# Reading a nanobody interface, one mutation at a time

The target is an alpha-amylase/branching enzyme C-terminal all beta domain-containing protein from bdelloid rotifers. Branching enzymes add branch points to glycogen or starch. The binder is a nanobody, numbered sequentially along its chain.

Every structure and every outcome here is computed, not measured, so each verdict on binding is a prediction.

Target sequence: MLDWSKATKYSGILQLYRNLIELRRNKQKNTRGLMGQNIRVFHTNDQTKVIAYHRWMEGGPGDDVIVVANFSTQSFDSYTIGFPNSGTWELRFNSDWKGYCEDFTNKGYSTTAHEGECDGLPCQGNVGLGPYSLIILSQ

Starting binder: QVQLQESGGGLVQAGGSLRLSCAASGSISSINEMGWYRQAPGKQRELVAVIMSYLTGYADSVKGRFTISRDNAKNTVYLQMDSLRPEDTAVYYCNAEEWSSDRKEYWGQGTQVTVSS

Computed backbone of the complex, before any changes:
């Protein structure tokens, strides 16, 4: 049961869930792949505790979605993963965003992927990851 | 490339209200978020409030008292400050940020807010 008297105290968490719901529903028209049936876990690194997966419906800009999750206490200013396409991948979600909580490390950023095989994908790029955090990228 | 101009600061009694404005101009299409920070004498600059798209965030010390909002037609961000306390006394700075790997930031020159007891 929600305690409405504490809604102000936990407002950052409520906004985090709200943002995820909007992305899942493709409200901004740039995460269509989150509604699709296709998923591939393309990066698993037991030493860094980082997992990345690709979601899509038909592929292409506005559809392909890259999710990267960091399950460790480490943060990464620049962590390389594979991407299915070159070009700019915009940060659509950062669970580590300082607007959710002022203590969050806010490491996530939009990146540019370039041709070069990585993780079994044709392109590669760098991402920023806070501890115990997740980012979502799309074109 | 981005210029930020704050206004609305001043002297107010505890319990009172003020509204700060920050007008943005220049190459603003690259900006991902805007916000307000403050710096009291002898203290580090700290986050007060931030806004991106439809999401807002607040420092714990101001939650429930301050409200950030945006007027897209005027490229202006506001900070409504209610129930002001002497510890809110500080220079308030408008900030704009690009979410690139080098995290380009732009700052206004600041506006003084003084809350008397």
């Amino acid at each position: 049961m929600l305690d409405w008297s504490k809604a102000t105290k936990y407002s950052g968490i409520l906004q985090l869930y709200r943002n995820l719901i909007e992305l899942r529903r493709n409200k901004q028209k740039n995460t269509r792949g989150l509604m699709g049936q296709n998923i591939r876990v393309f990066h698993t690194n037991d030493q860094t505790k980082v997992i990345a997966y690709h979601r899509w419906m038909e592929g292409g800009p506005g559809d392909d979605v890259i999710v990267v999750a960091n399950f460790s206490t480490q943060s990464f200013d620049s962590y390389t993963i594979g991407f299915p396409n070159s070009g700019t991948w915009e940060l659509r979600f950062n669970s580590d965003w300082k607007g959710y909580c002022e203590d969050f490390t806010n490491k996530g950023y939009s990146t540019t992927a370039h041709e070069g095989e990585c993780d079994g994908l044709p392109c590669q790029g760098n991402v920023g990851l806070g501890p115990y955090s997740l980012i979502i990228l799309s074109q | 490339q981005v210029q930020l101009q704050e206004s609305g600061g001043g002297l107010v009694q505890a319990g009172g209200s003020l509204r700060l404005s920050c007008a943005a101009s220049g190459s603003i299409s690259s900006i991902n978020e805007m916000g307000w920070y403050r710096q009291a004498p002898g203290k580090q600059r700290e986050l007060v409030a931030v806004i991106m798209s439809y999401l807002t965030g607040y420092a714990d010390s101001v939650k429930g008292r301050f409200t950030i909002s945006r007027d897209n037609a005027k490229n202006t961000v506001y900070l409504q400050m209610d129930s002001l306390r002497p510890e809110d006394t500080a220079v308030y700075y408008c900030n704009a940020e690009e979410w690139s790997s080098d995290r380009k930031e732009y700052w206004g020159q600041g506006t003084q807010v003084t809350v008397s007891s």

The site combines strand residues such as L91 and R92, helix residue N19, and two loop stretches, W97 to Y100 and N106 to S110. It offers aromatic surface (W97, Y109), a positive charge (K98), a negative one (E90) and exposed backbone. In the starting model, the binder's E33 pairs with the target's K98, its L55 rests on W97, and its R103 hydrogen-bonds to the backbone of N106, K107 and G108.

## CDR2 and CDR3 against strand and loop

Problem: Take Y54->D + W99->R. In CDR2, Y54 hydrogen-bonds to the target's N19 and E22. In CDR3, W99 lies against L91, and its backbone bonds with that of S110. Is this variant likely to hurt the predicted interaction with the target?

Solution: No, it is predicted to help, and it becomes the running best. D54 now rests against Q28, while R99 forms a salt bridge with E90 and sits against S110. The pose also shifts. The opposite charges of R99 and E90 probably contribute, but the two mutations are not separated.

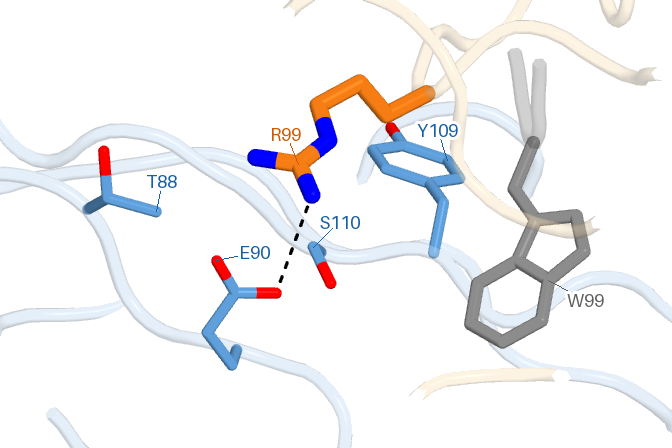
Close-up of W99->R, with the old side chain in gray, the new one in orange and the target's T88, E90, Y109 and S110 in blue. The close-ups each come from a single predicted structure, whose polar contacts are dashed; the text counts only contacts that most of the models share.

Problem: Now E33->D + G57->A. In CDR1, E33 hydrogen-bonds to the target's W97 and N106 and pairs with K98. In CDR2, G57 only grazes W97 and G99. Does this variant render the binder less effective in the model?

Solution: Yes, it is predicted to be far less effective, and the running best stays. D33 keeps K98 and N106 but loses the bond to W97, while A57 gains contact with W97 and G99. The binder's L47 also lets go of E102. The shorter acid may reach less well, though the blame could equally lie with A57.

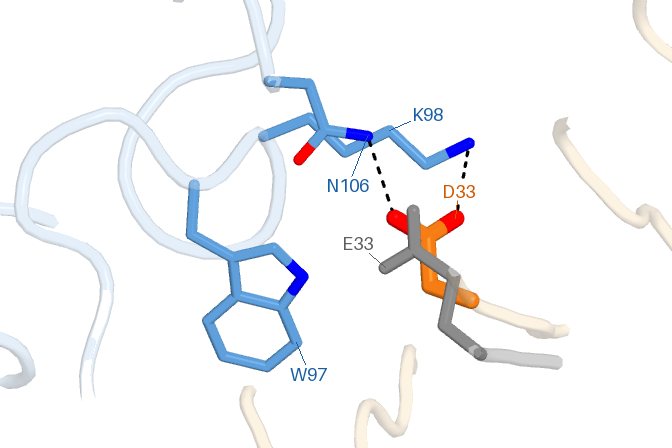
Close-up of E33->D beside the target's W97, K98 and N106.

Problem: Consider G57->N + R103->L. G57 again grazes the target's W97 and G99. In CDR3, R103 hydrogen-bonds to the backbone of N106 and K107 and rests against N106. Is this variant a stronger predicted binder?

Solution: No, it is predicted to be much weaker, so it is dropped. The model settles on no reliable arrangement, so new contacts cannot be described. Leucine cannot replace arginine's hydrogen bonds, which probably matters, but N57 may share the blame.

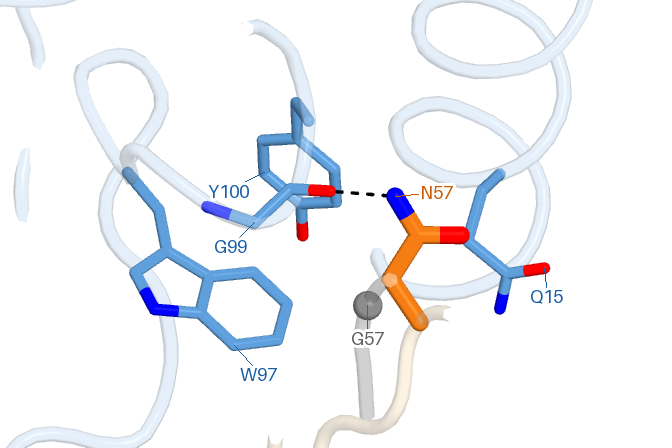
Close-up of G57->N near the target's Q15, W97, G99 and Y100.

Problem: Rate N95->Y + S101->V for predicted binding: helps, hurts, or neutral? Both positions are in CDR3. N95 just reaches the target's K98, and S101 lies against D77.

Solution: Hurts, by a large predicted margin, and the running best is unchanged. Y95 gains a hydrogen bond and closer contact with K98, and V101 spreads onto S78 as well as D77. However, the binder's E97 loses its salt bridge with K98. The likely cost is that lost charge pairing, perhaps because the bulky tyrosine now occupies K98.

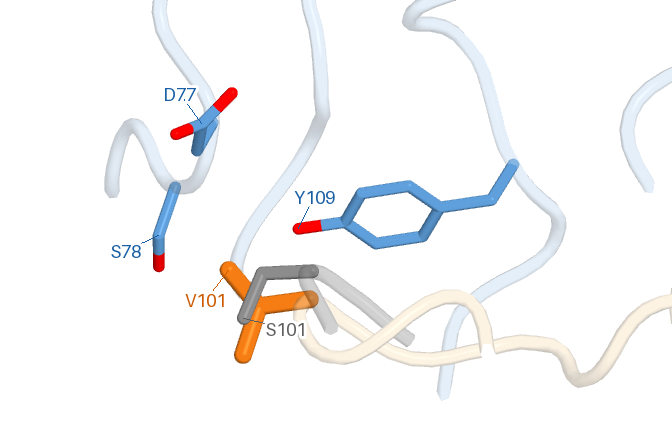
Close-up of S101->V beside the target's D77, S78 and Y109.

Problem: Next comes G57->L + S100->Y. In CDR2, G57 has its light contact with the target's W97 and G99. In CDR3, S100 brushes Y109. Is this variant likely to hurt the predicted interaction?

Solution: Yes, the model expects it to hurt badly, and it is not kept. Neither new side chain has a trustworthy placement, so the contacts cannot explain the result. Two small residues become large ones, and crowding is a reasonable suspicion.

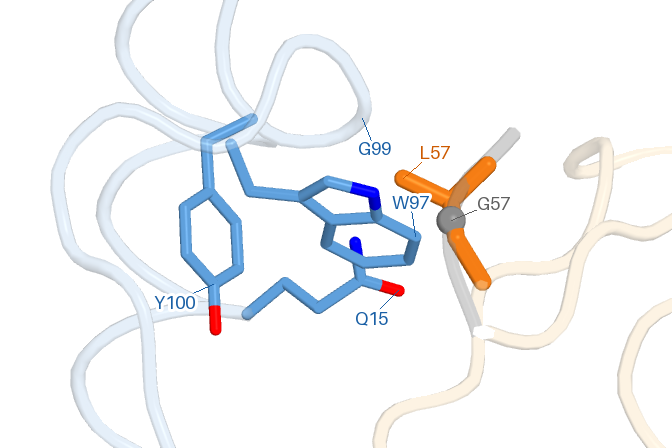
Close-up of G57->L with the target's Q15, W97, G99 and Y100.

## CDR2 and its partners

Problem: Try S53->I + L55->G, both in CDR2. S53 hydrogen-bonds to the target's R92, and L55 rests against N19 and W97. Does this variant render the binder less effective in the model?

Solution: Yes, far less effective by prediction, and the running best stands. I53 finds no steady partner, G55 only skims Q15 and W97, and the pose shifts. Isoleucine cannot hydrogen-bond through its side chain, and glycine has no greasy side chain to offer W97. Either loss could matter.

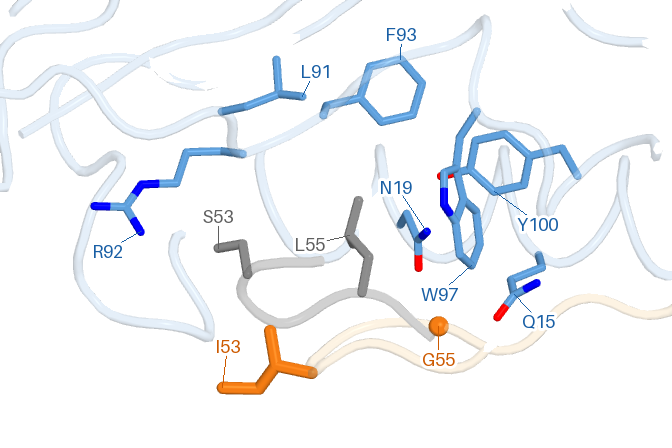
Close-up of S53->I and L55->G with the target's Q15, N19, L91, R92, F93, W97 and Y100.

Problem: Consider D54->A + R103->L. D54, in CDR2, sits against the target's Q28. R103, in CDR3, hydrogen-bonds to the backbone of N106 and K107. Is this variant a stronger predicted binder?

Solution: No, it is predicted to be much weaker, and it is set aside. A54 still meets Q28, while L103 moves onto Y109 and gives up the backbone bonds. Losing arginine's polar reach is the likelier cause, though the loss of D54's charge is not ruled out.

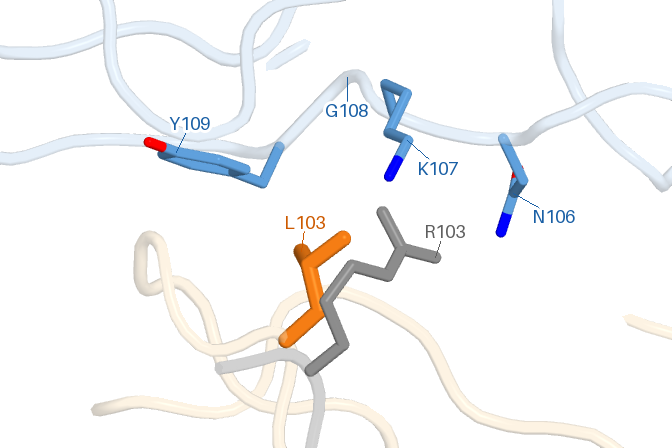
Close-up of R103->L beside the target's N106, K107, G108 and Y109.

Problem: Rate E33->M + Y58->F for predicted binding: helps, hurts, or neutral? E33, in CDR1, bonds to the target's W97 and N106 and pairs with K98. Y58, in CDR2, lightly meets G99.

Solution: Hurts, and the predicted loss is large, so the running best remains. The model gives no dependable pose for either new residue. Methionine carries no charge to pair with K98, which probably counts against it. The part played by F58 is unknown.

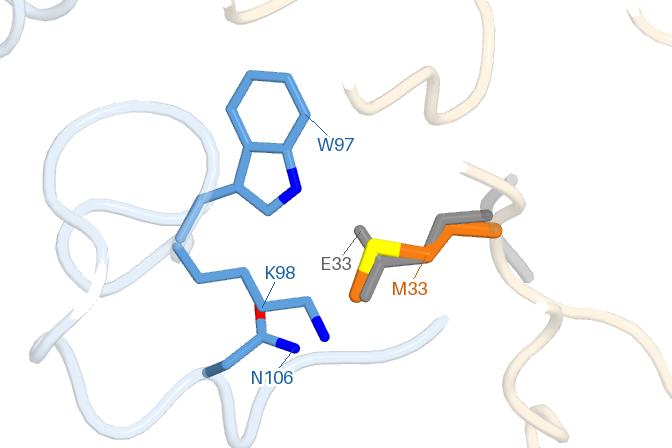
Close-up of E33->M with the target's W97, K98 and N106.

Problem: Now take T56->E + G57->L, neighbors in CDR2. T56 slightly touches the target's W97, and G57 slightly touches W97 and G99. Is this variant likely to hurt the predicted interaction?

Solution: Yes, it is expected to hurt severely, and it is not carried forward. L57 gains broad contact with Q15, W97, G99 and Y100, while E56 only skims Q15 and N19. Meanwhile the binder's E33 loses its salt bridge with K98 and its bond to N106. The added greasy contact probably does not repay that polar loss.

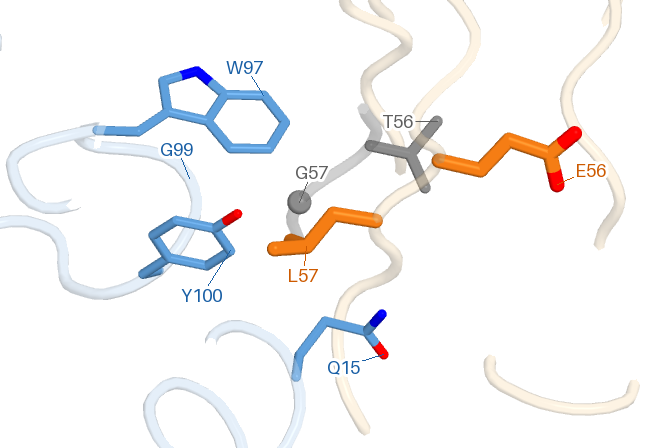
Close-up of T56->E and G57->L with the target's Q15, W97, G99 and Y100.

## CDR3 and the acids near K98

Problem: Look at E33->D + S101->P. E33, in CDR1, bonds to the target's W97 and N106 and pairs with K98. S101, in CDR3, lies against D77. Does this variant render the binder less effective in the model?

Solution: No, it is predicted to be more effective, and it becomes the running best. D33 keeps only the hydrogen bond to W97, while P101 now covers D77, S78 and Y109. The extra nonpolar surface against Y109 may be what helps, but the pair was not split.

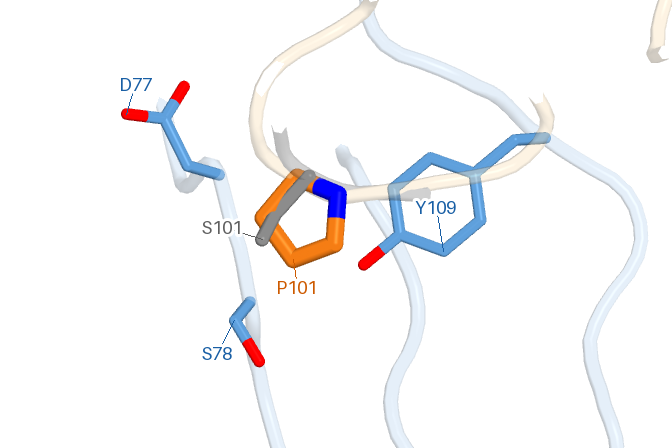
Close-up of S101->P beside the target's D77, S78 and Y109.

Problem: Next, R99->H + S100->A, side by side in CDR3. R99 forms a salt bridge with the target's E90 and rests against S110. S100 grazes Y109. Is this variant a stronger predicted binder?

Solution: No, a much weaker one by prediction, so the running best holds. H99 and A100 both turn to Y109, the bridge to E90 disappears, and the binder's P101 loses S78 and Y109. Histidine is often uncharged, so it is probably a poorer partner for E90.

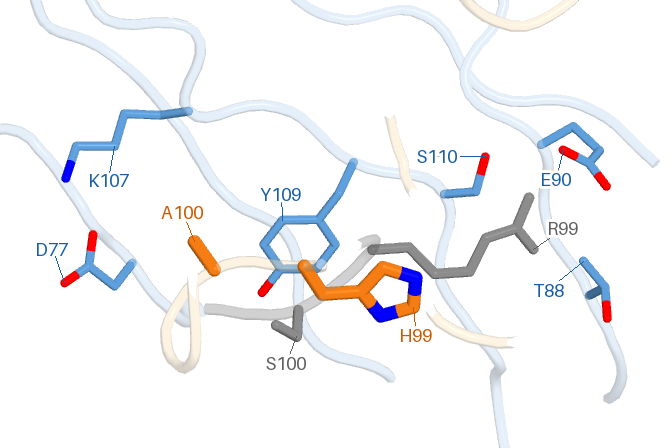
Close-up of R99->H and S100->A with the target's D77, T88, E90, K107, Y109 and S110.

Problem: Rate S53->Y + E97->G for predicted binding: helps, hurts, or neutral? S53, in CDR2, hydrogen-bonds to the target's R92. E97, in CDR3, pairs with K98 and hydrogen-bonds to N106.

Solution: Hurts, with a large predicted drop, and the variant is discarded. Y53 rests against R92 and bonds to N30, but G97 has no steady contact. Glycine removes the negative charge facing K98, a likely cost, although Y53 may add to it.

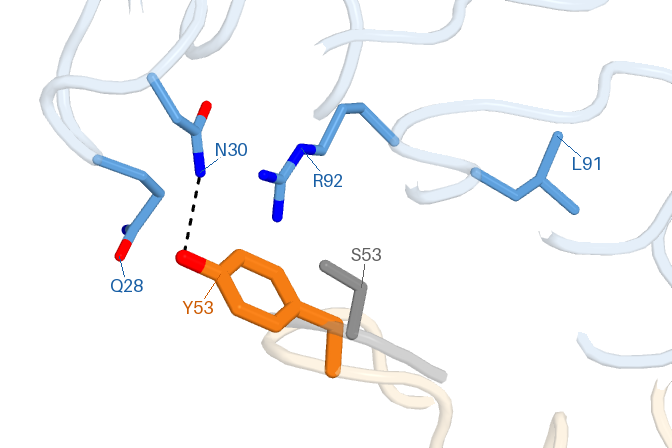
Close-up of S53->Y with the target's Q28, N30, L91 and R92.

## CDR2 and CDR1 around the target's tryptophan

Problem: Consider M52->Y + Y58->T, both in CDR2. M52 rests against the target's L91 and W97, and Y58 lightly meets G99. Is this variant likely to hurt the predicted interaction?

Solution: Yes, it is predicted to hurt greatly, and the running best stays. Y52 keeps L91 and W97 and adds hydrogen bonds to S110 and the backbone of L91, while T58 still only grazes G99. Nearby, the binder's S53 loses R92 and its D54 loses N30. The contacts do not clearly explain so large a drop.

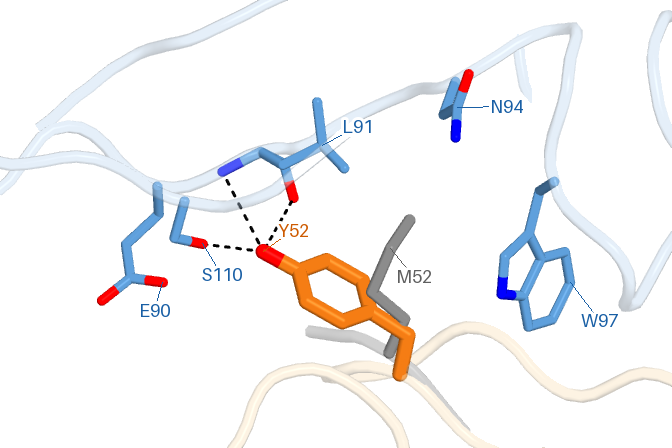
Close-up of M52->Y with the target's E90, L91, N94, W97 and S110.

Problem: Now D33->Y + G57->V. D33, in CDR1, hydrogen-bonds to the target's W97, and G57, in CDR2, touches W97 and G99 only lightly. Does this variant render the binder less effective in the model?

Solution: Yes, far less effective by prediction, and it goes no further. Y33 rests against W97 and N106 and bonds to N106, and V57 covers Q15, W97, G99 and Y100. Yet the binder's Y37 loses K98, and its L47 loses K98 and E102. Removing an acid near K98 is a plausible cost, but V57 may matter as much.

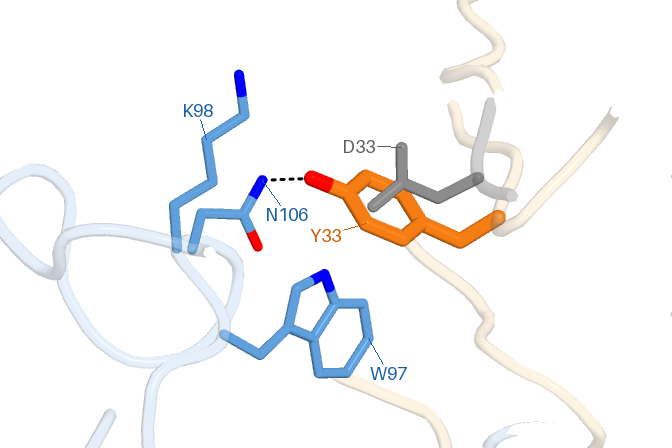
Close-up of D33->Y beside the target's W97, K98 and N106.

Problem: Take I31->F + E97->D. I31, in CDR1, has no steady contact with the target. E97, in CDR3, pairs with K98 and hydrogen-bonds to N106. Is this variant a stronger predicted binder?

Solution: Yes, it is predicted to be stronger, and it becomes the running best. F31 still touches nothing steadily, and D97 only skims K98 and N106. However, the binder's D33 now reaches K98 and N106, and its R103 regains the backbone of K107. The shorter acid may leave room for D33, though the contacts do not settle which mutation matters.

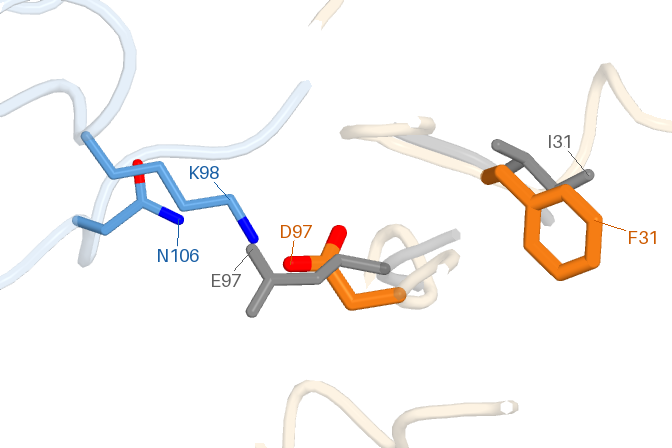
Close-up of I31->F and E97->D with the target's K98 and N106.

## What this target wants from a binder

The last running best is the overall best, and it is predicted to bind far better than the start. It carries I31->F, E33->D, Y54->D, E97->D, W99->R and S101->P.

Final binder: QVQLQESGGGLVQAGGSLRLSCAASGSISSFNDMGWYRQAPGKQRELVAVIMSDLTGYADSVKGRFTISRDNAKNTVYLQMDSLRPEDTAVYYCNADERSPDRKEYWGQGTQVTVSS

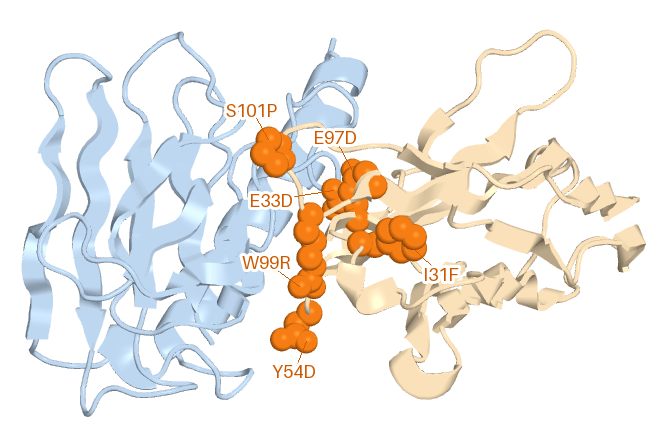
The whole final complex, with the target in pale blue, the binder in pale orange and the side chains that differ from the start as orange spheres.

The predictions favor a negative charge around the target's K98. At binder position 33, both acids appear in running bests, while methionine and tyrosine appear only in poor variants. At 97, aspartate and glutamate both serve, and glycine does not. Mutations came in pairs throughout, so these lessons remain tentative.

Arginine is favored at 99, opposite the target's E90, and at 103, where it reaches the backbone of N106, K107 and G108. Both variants with leucine at 103 fare far worse. Proline at 101 suits the surface formed by D77, S78 and Y109, whereas valine there, alongside another mutation, does not pay off.

In CDR2, the predictions favor keeping L55 and M52 against W97, and a small polar S53 near R92. Glycine at 57 looks best left alone: alanine, asparagine, leucine and valine all appear in much weaker variants, even when they touch more of the target. So avoid filling that spot, removing the acids near K98, or trading either arginine for a less charged residue. More contact alone is not a reliable sign of better predicted binding.